# Designing a minibinder against a JetD domain protein

A β-strand at a protein's surface offers backbone groups that can trade water for a partner, provided the partner's side chains also suit the surrounding surface. Here that surface mixes hydrophobic patches with acidic and basic residues. The target is a Wadjet protein JetD C-terminal domain-containing protein from Gammaproteobacteria, and the binder is a 67-residue minibinder.

Target sequence: MGQRERTAVKRRIGSGTQPYRCAVHYWGDIDTHDVAILDQLRAHLPDAESFLMDRETLMAHPSQWVTEPQPVRRDLPRLTREEQALYDDLRDNRIRPCLRLEQERIGFGWIERALDRLLLGRCA

Starting binder: QEYVIIIFKKKKGGEFLENEKGGSFILVALIYDKKKKEFKTYEQEFKNEDDFLKALKEFVKLFLKLL

In silico complex, binder last:
């Protein structure tokens, strides 16, 4: 059951499918396609967060950058300010044409530190 | 918040990555129970992106039934 009251949590959720008592994070590649998936997820789970799909992660792994074969070009209306800035850079080739960082290319230490922050509540 | 859920897309066929025709769509949910300090992992494979996106939209019903 929900922590407080399942009914009360449901009434506060705009989309109607928001999980009770769950913090949901999506982790995809840093590319236009997976940012578009994050946007689609937020249409149903408005409070969903990205995980390791940020500028800092991208810029920490330049030796791992690859090319996205058919980037998404459409506007994505459900991104945070920071996510939008990154998406615009990816979409408009402002860093490198068709830039992609695959999630499996992120350094293990980088992932471990991010998980510690997320799960243990150390640093935001 | 009793659970933290990280959902990610996993590419199937680690030994055949160059052979993926449009790829496999494996949805992985890593579920952390904050009270028990325990992880559970759930995987589900989809043959196409449309089914993967449907699962993302219904993820609560699909995965939390197993908790």
């Amino acid at each position: 059951m929900g922590q407080r009251e399942r009914t009360a949590v449901k009434r506060r959720i705009g989309s109607g499918t928001q999980p009770y008592r769950c913090a949901v994070h999506y982790w995809g590649d840093i590319d236009t396609h997976d940012v578009a998936i994050l946007d689609q997820l937020r249409a149903h789970l408005p409070d969903a967060e990205s995980f390791l799909m940020d500028r800092e992660t991208l810029m920490a792994h330049p030796s791992q950058w690859v090319t996205e074969p058919q980037p998404v070009r459409r506007d994505l209306p459900r991104l945070t300010r920071e996510e939008q800035a990154l998406y615009d850079d990816l979409r408009d080739n402002r860093i490198r044409p068709c830039l992609r960082l695959e999630q499996e290319r992120i350094g293990f230490g980088w992932i471990e530190r991010a998980l510690d922050r997320l799960l243990l509540g150390r640093c935001a | 918040q009793e659970y933290v859920i990280i959902i990610f897309k996993k590419k199937k066929g680690g030994e055949f990555l160059e052979n993926e025709k449009g790829g496999s769509f494996i949805l992985v949910a890593l579920i952390y129970d904050k009270k028990k300090k325990e992880f559970k992992t759930y995987e589900q494979e989809f043959k196409n992106e449309d089914d993967f996106l449907k699962a993302l939209k219904e993820f609560v019903k699909l995965f939390l039934k197993l908790l």

All structures and outcomes here are computed, and none has been measured in an experiment.

At the start, the binder's first strand pairs with target residues R21 to W27, while its second helix lies against target H33 to H44. Every replacement is in the binder. Each mutant is built on and compared with the baseline, the best design so far.

## 1. I6D, F8L and K57N

In the first strand, binder I6 rests on target W27, F51 and L118, and F8 on target W27. In the second helix, K57 meets target H44. The sequence containing these replacements is predicted to bind far more loosely, and the baseline stays.

The mutant has no reliable docked structure. Aspartate is costly to bury among hydrophobic groups, making I6D a plausible but unproven cause.

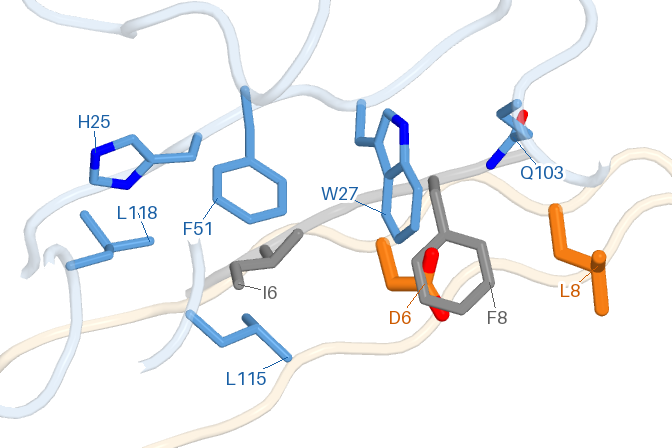
I6D and F8L overlaid on the baseline pose near target W27, F51 and L118, with old side chains gray, new ones orange and target residues blue. Only one of the repeated predictions is pictured each time, with dashes for its possible hydrogen bonds; the text goes by what most predictions agree on, which may be fewer bonds.

## 2. K9R and L53F

Binder strand residue K9 forms a salt bridge with target D34, and helix residue L53 touches target I37 and Q40. Carrying both replacements, the binder is predicted to bind much like the baseline, which is retained.

R9 bridges to both target D29 and D34, while F53 keeps only target I37. The binder shifts, and its L67 takes over target C22 from L64. Gains and losses may cancel.

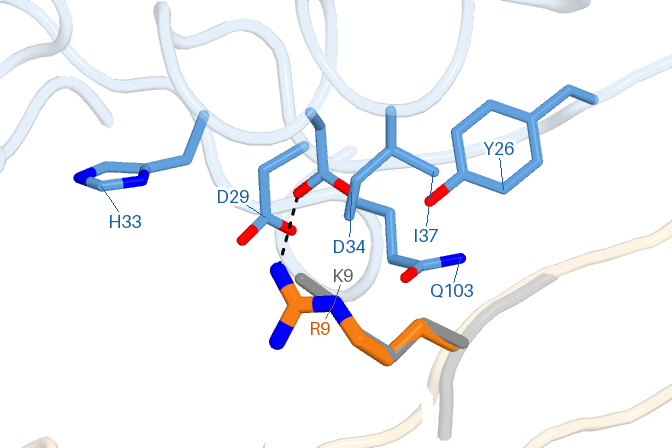
K9R with target D29 and D34.

## 3. K9F, E49M and F59M

Binder K9 pairs with target D34, helix residue E49 hydrogen-bonds to target H33, and nearby F59 has no consistent target contact. In the computational screen, these replacements are predicted to weaken binding, so none is kept.

The binder's placement becomes uncertain. Two charged groups give way to nonpolar ones that cannot serve the same partners, though F59M might also disturb the binder's core.

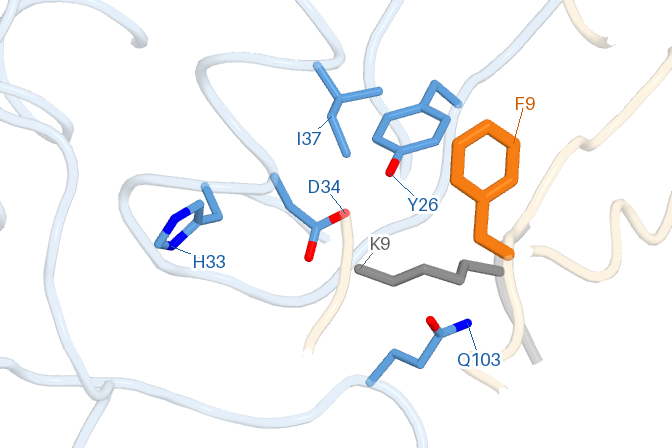
K9F with target Y26, D34 and I37.

## 4. I7T and V60W

Binder I7 lies on target V24 and Y26, its backbone bonded to target H25 and W27. Helix residue V60 touches target P19. When both replacements are applied, predicted binding weakens sharply, and the baseline stands.

No dependable pose emerges. Threonine keeps isoleucine's branching but adds a hydroxyl in a hydrophobic spot, and tryptophan may crowd the helix face. Either could be responsible.

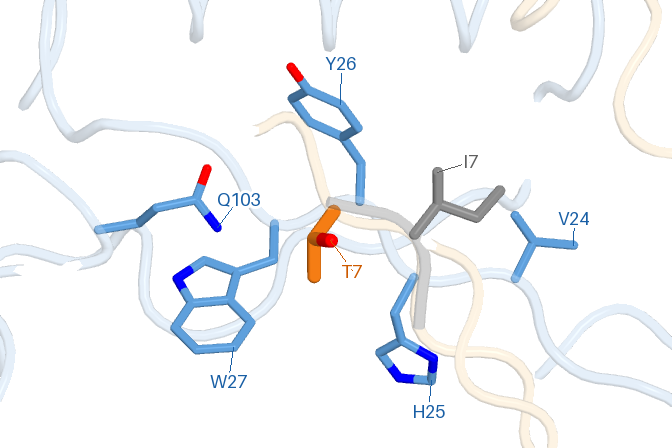
I7T with target V24, H25, Y26 and W27.

## 5. Y3W, K9F and K11H

Binder Y3 touches target C22 and bonds through its backbone to target R21 and A23. Farther along the strand, K9 and K11 pair with target D34 and D29. The combined change seems to hurt predicted binding greatly and is dropped.

The complex is too uncertain to read. Phenylalanine is neutral and histidine mostly so, which probably forfeits both salt bridges, while the larger ring at position 3 may add strain.

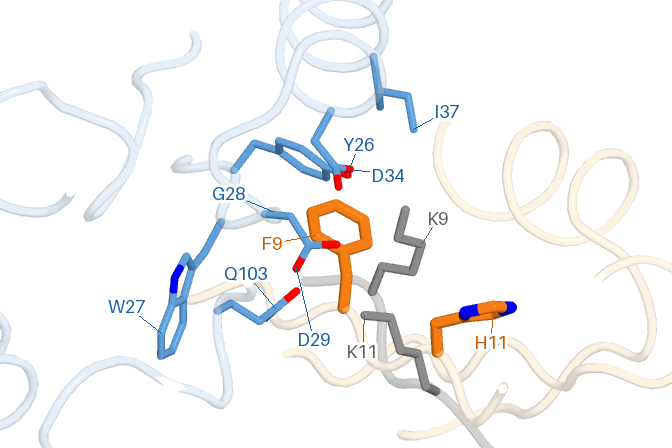
K9F and K11H overlaid on the baseline pose near target D29 and D34.

## 6. E2Q and Y3W

Binder E2, just before the strand, makes a backbone bond and a salt bridge with target R21. Y3 pairs with target R21 and A23 and touches C22. Once these replacements are made, the modelled interaction is severely undermined, and neither is kept.

The model finds no convincing placement. Both mutants containing Y3W fare badly, which casts suspicion on its bulk, but here a charge is also lost.

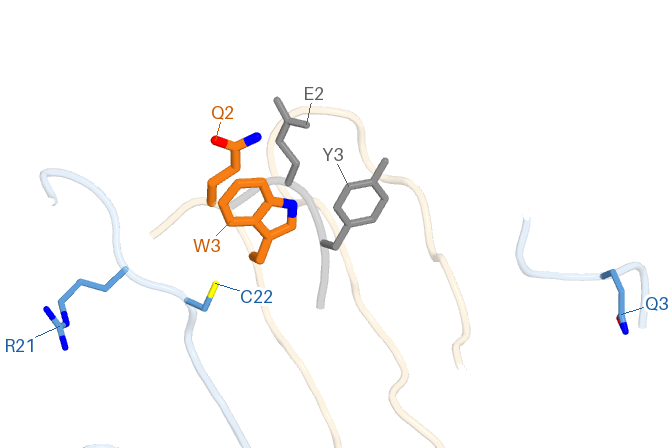
E2Q and Y3W with target R21 and C22.

## 7. E2M, I5Y and I7M

Binder E2 pairs with target R21. Along the paired backbone, I5 touches target C22, and I7 touches target V24 and Y26. The sequence containing all three replacements is expected to bind far more loosely, leaving the baseline in place.

Its pose is unresolved. Besides the lost charge, a large ring and a flexible chain may fit poorly where two compact, strand-favoring isoleucines sit in the baseline.

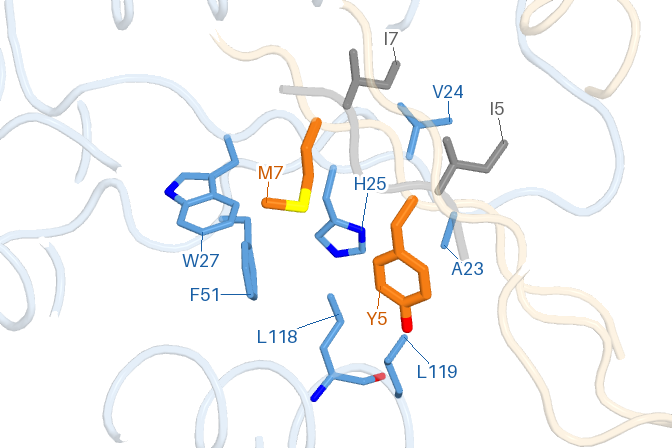
I5Y and I7M overlaid on the baseline pose near target A23, V24 and H25.

## 8. I7G and K35N

Binder I7 covers target V24 and Y26, whereas loop residue K35 has no lasting target contact. Carrying these replacements, the binder is predicted to bind far worse than the baseline and is set aside.

No trustworthy complex results. I7G is the likelier cause, since glycine removes the side chain and loosens a backbone that must stay extended to pair.

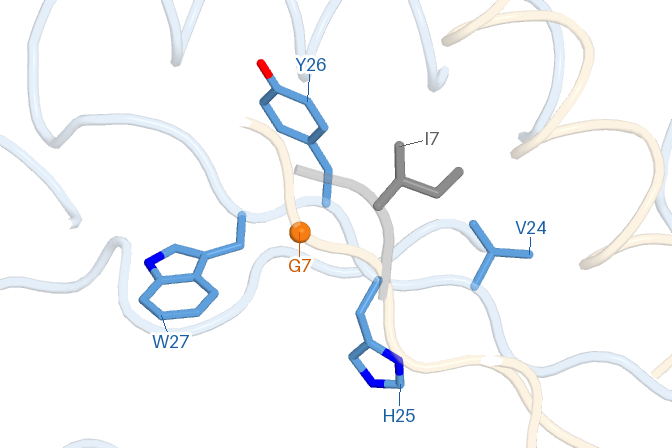
I7G overlaid on the baseline pose near target V24, Y26 and W27.

## 9. Y32A and V60L

Binder Y32, in the second strand, rests on target L119, and V60 on target P19. In the screen, the pair is predicted to weaken binding, and the baseline holds.

The docking is uncertain. Alanine probably uncovers target L119, although this is also the second unfavorable mutant to enlarge binder position 60.

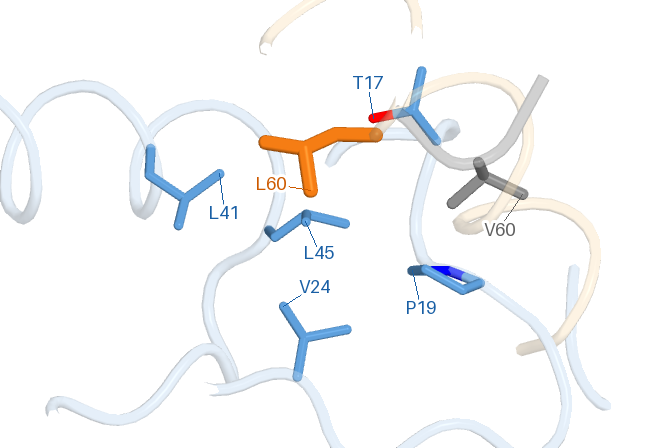
V60L overlaid on the baseline pose near target P19, L41 and L45.

## 10. Q1P

Binder Q1, at the N-terminus, touches target A23 and hydrogen-bonds to its backbone. When Q1P is applied, predicted binding strengthens, and this mutant becomes the baseline.

P1 gives up the hydrogen bond but lies against both target C22 and A23. Binder I5 also gains target V24, and L67 gains target C22. The rigid, nonpolar ring may seat the start of the strand better than a flexible amide does.

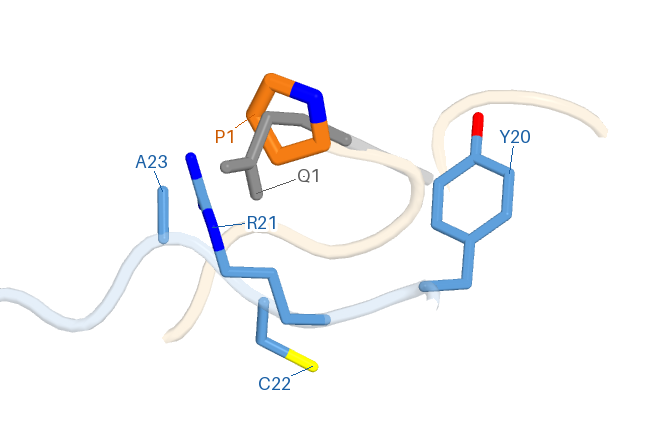
Q1P with target R21, C22 and A23.

## 11. E2P, I7M and E49M

In this baseline, binder E2 only grazes target R21. I7 touches target Y26 while pairing with H25 and W27, and E49 hydrogen-bonds to target H33. The triple change seems to hurt predicted binding badly and is discarded.

The binder has no well-defined position. Every mutant altering I7 has fallen far behind, suggesting a demanding site, although each carries other replacements.

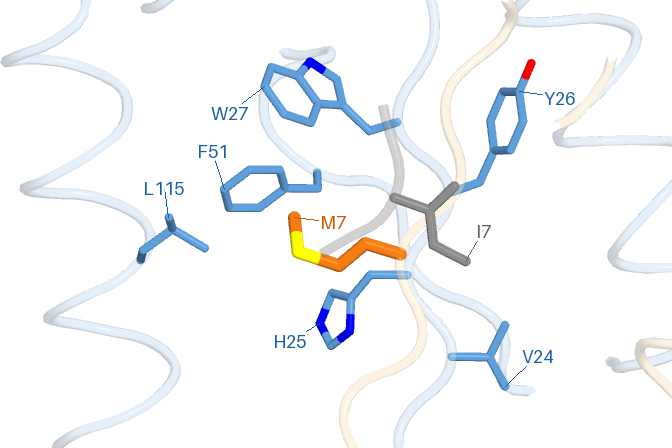
I7M with target V24, Y26 and W27.

## 12. F8Y and K57L

Binder F8 rests on target W27, and K57 on target H44. Once both replacements are made, the predicted interaction is greatly strengthened, and both enter the baseline.

Y8 keeps target W27, while L57 touches target L41 as well as H44, and binder L56 gains target Y26. Binder K9 loses target D34 and E49 loses target H33, so those polar contacts appear dispensable here. A better hydrophobic fit along the helix is a reasonable explanation, but F8Y may contribute.

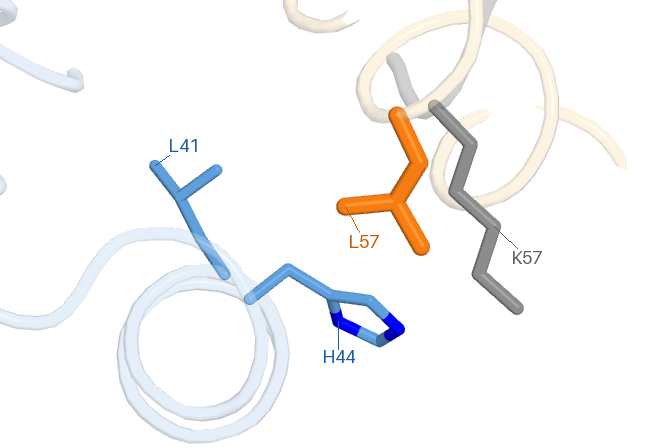
K57L with target L41 and H44.

## 13. L56I, L57D and L67D

Binder L56 touches target Y26 and L41, and L57 touches target L41 and H44. Terminal L67 rests on target C22, its backbone bonded to target R21. The sequence containing these replacements is predicted to bind more loosely and is not kept.

The pose moves. I56 retains only target L41, while D57 and D67 merely brush target H44 and R21, respectively. Binder L64 also leaves target C22. Salt bridges form from binder K9 to target D34 and binder E20 to target R100, but E20 also nears like-charged target E102. They apparently cannot offset the lost hydrophobic contact.

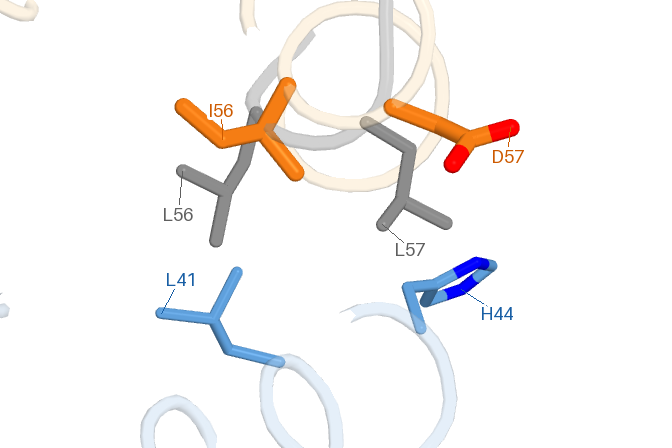
L56I and L57D near target L41 and H44, with the old binder overlaid on the new pose.

## 14. I5L, Y8A and K61D

Binder I5 touches target C22 and V24, Y8 touches target W27, and helix residue K61 has no regular partner. Carrying these replacements, the binder is predicted to bind better than the baseline, and all three are carried forward.

L5 keeps the backbone pairing and target V24, A8 still meets target W27, and D61 just reaches target H44. Binder K9 gains target Y26, a backbone bond with W27 and a salt bridge with D34, while binder I6 loses target F51 and L56 loses target L41. A smaller residue 8 may let the strand pair farther along, though no replacement is isolated.

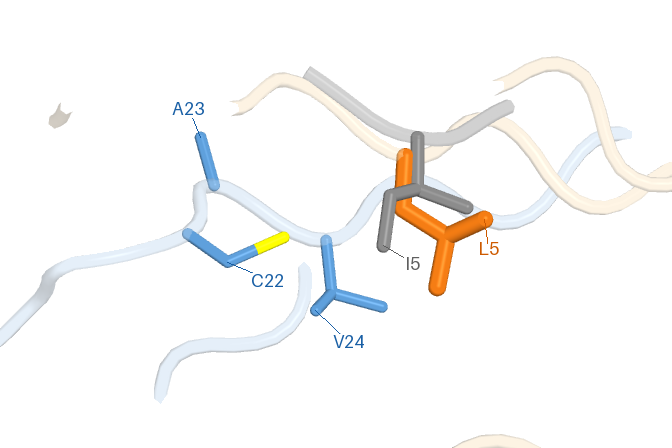
I5L with target C22, A23 and V24.

## 15. E2P and A8Y

Binder E2 again makes a backbone bond and a salt bridge with target R21, and A8 touches target W27. In the screen, these replacements are predicted to weaken binding, so the baseline remains.

P2, lacking both a charge and an amide hydrogen, simply rests against target R21. Y8 touches target W27 and Q103, but binder K9 loses target Y26 and its backbone bond with W27, and K11 loses target D29. Pairing seems to fray at both ends. Because tyrosine also belongs to an earlier improved mutant, its effect may depend on context.

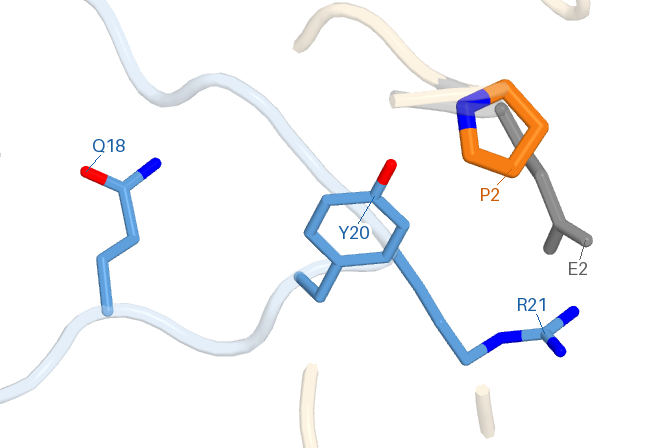
E2P with target Y20 and R21.

## 16. L53I and L64E

On the second helix, binder L53 touches target Q40, and L64 touches target C22 and L45. When both replacements are applied, predicted binding persists about unchanged, and the baseline is kept.

I53 meets target I37 instead, while binder E49 and F52 lose it. E64 leaves target L45 but lies along target R21 and C22, hydrogen-bonding to the latter's backbone. Finding a polar partner may be why a charge is tolerated here.

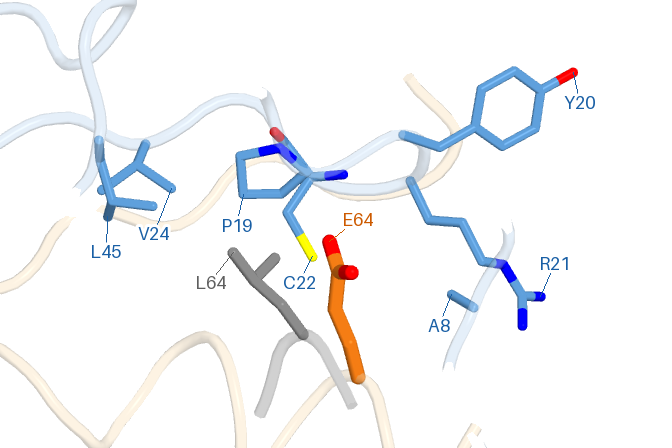
L64E with target R21, C22 and L45.

## 17. L5W

Binder L5 touches target V24, with backbone bonds to target A23 and H25. The L5W change seems to hurt predicted binding and is not adopted.

W5 preserves those contacts and adds target C22. Binder V60 gains target L41 and L45, and I6 regains target F51, but F63 loses target C22 and L67 loses its bond to target R21. The large ring may displace the end of the helix, so extra contacts need not mean a better fit.

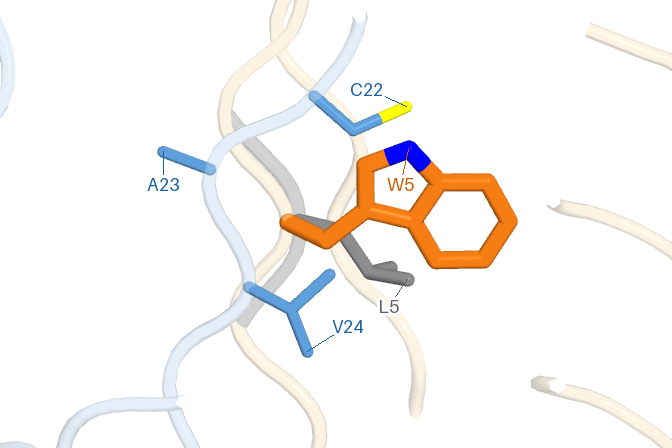
L5W with target C22, A23 and V24.

## 18. K37R

Binder K37, in the third strand, has no persistent target contact. Once K37R is made, the predicted interaction is essentially preserved, and the baseline is unchanged.

R37 likewise finds no partner, as suits a swap that conserves charge away from the interface. Binder K11 gains a contact with target E102, to no evident benefit.

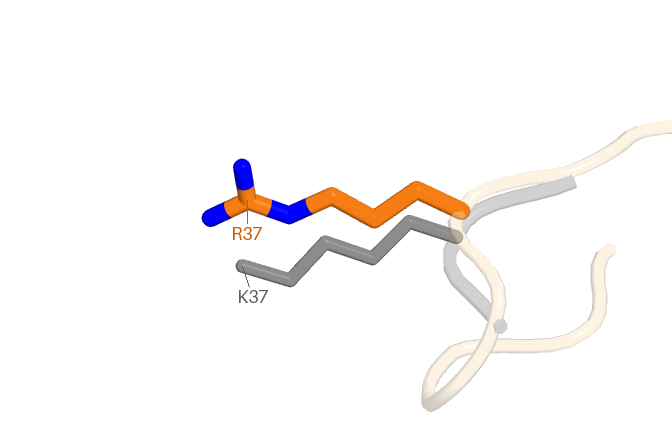
K37R, with no target residue near enough to be drawn.

## What this target wants from a binder

The best design is mutant 14, which differs from the start by Q1P, I5L, F8A, K57L and K61D. It is predicted to bind far better, with a confidently modelled interface.

Final binder: PEYVLIIAKKKKGGEFLENEKGGSFILVALIYDKKKKEFKTYEQEFKNEDDFLKALLEFVDLFLKLL

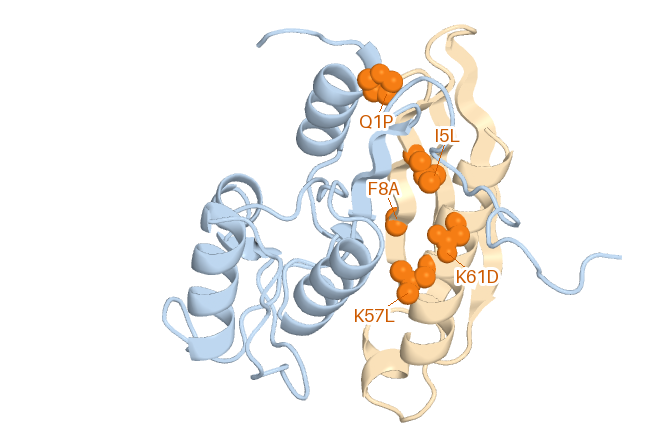
The final complex, with the target pale blue, the binder pale orange and side chains that differ from the start as orange spheres.

The predictions favor a binder strand that pairs with target R21 to W27 through positions 2, 3, 5, 7 and 9. They favor proline at position 1, the only improvement isolated on its own, and medium aliphatic side chains at 5, 6 and 7. Position 8 needs no aromatic ring. Complementary charges suit the ends, with binder E2 facing target R21, K9 facing target D34, and K11 facing target D29, E102 and E104.

Beside the strand, the models favor hydrophobic cover: binder V4, Y32 and F39 on target L119, binder F52 and L56 on target Y26, and binder L57 on target L41 and H44. Positions 53 and 64 appear more tolerant.

The predictions disfavor tryptophan at position 5. Less certainly, since these replacements come in groups, they disfavor replacing E2 or I7, enlarging Y3 or V60, trimming Y32, removing the charge at 9, and placing aspartate at 6 or 57.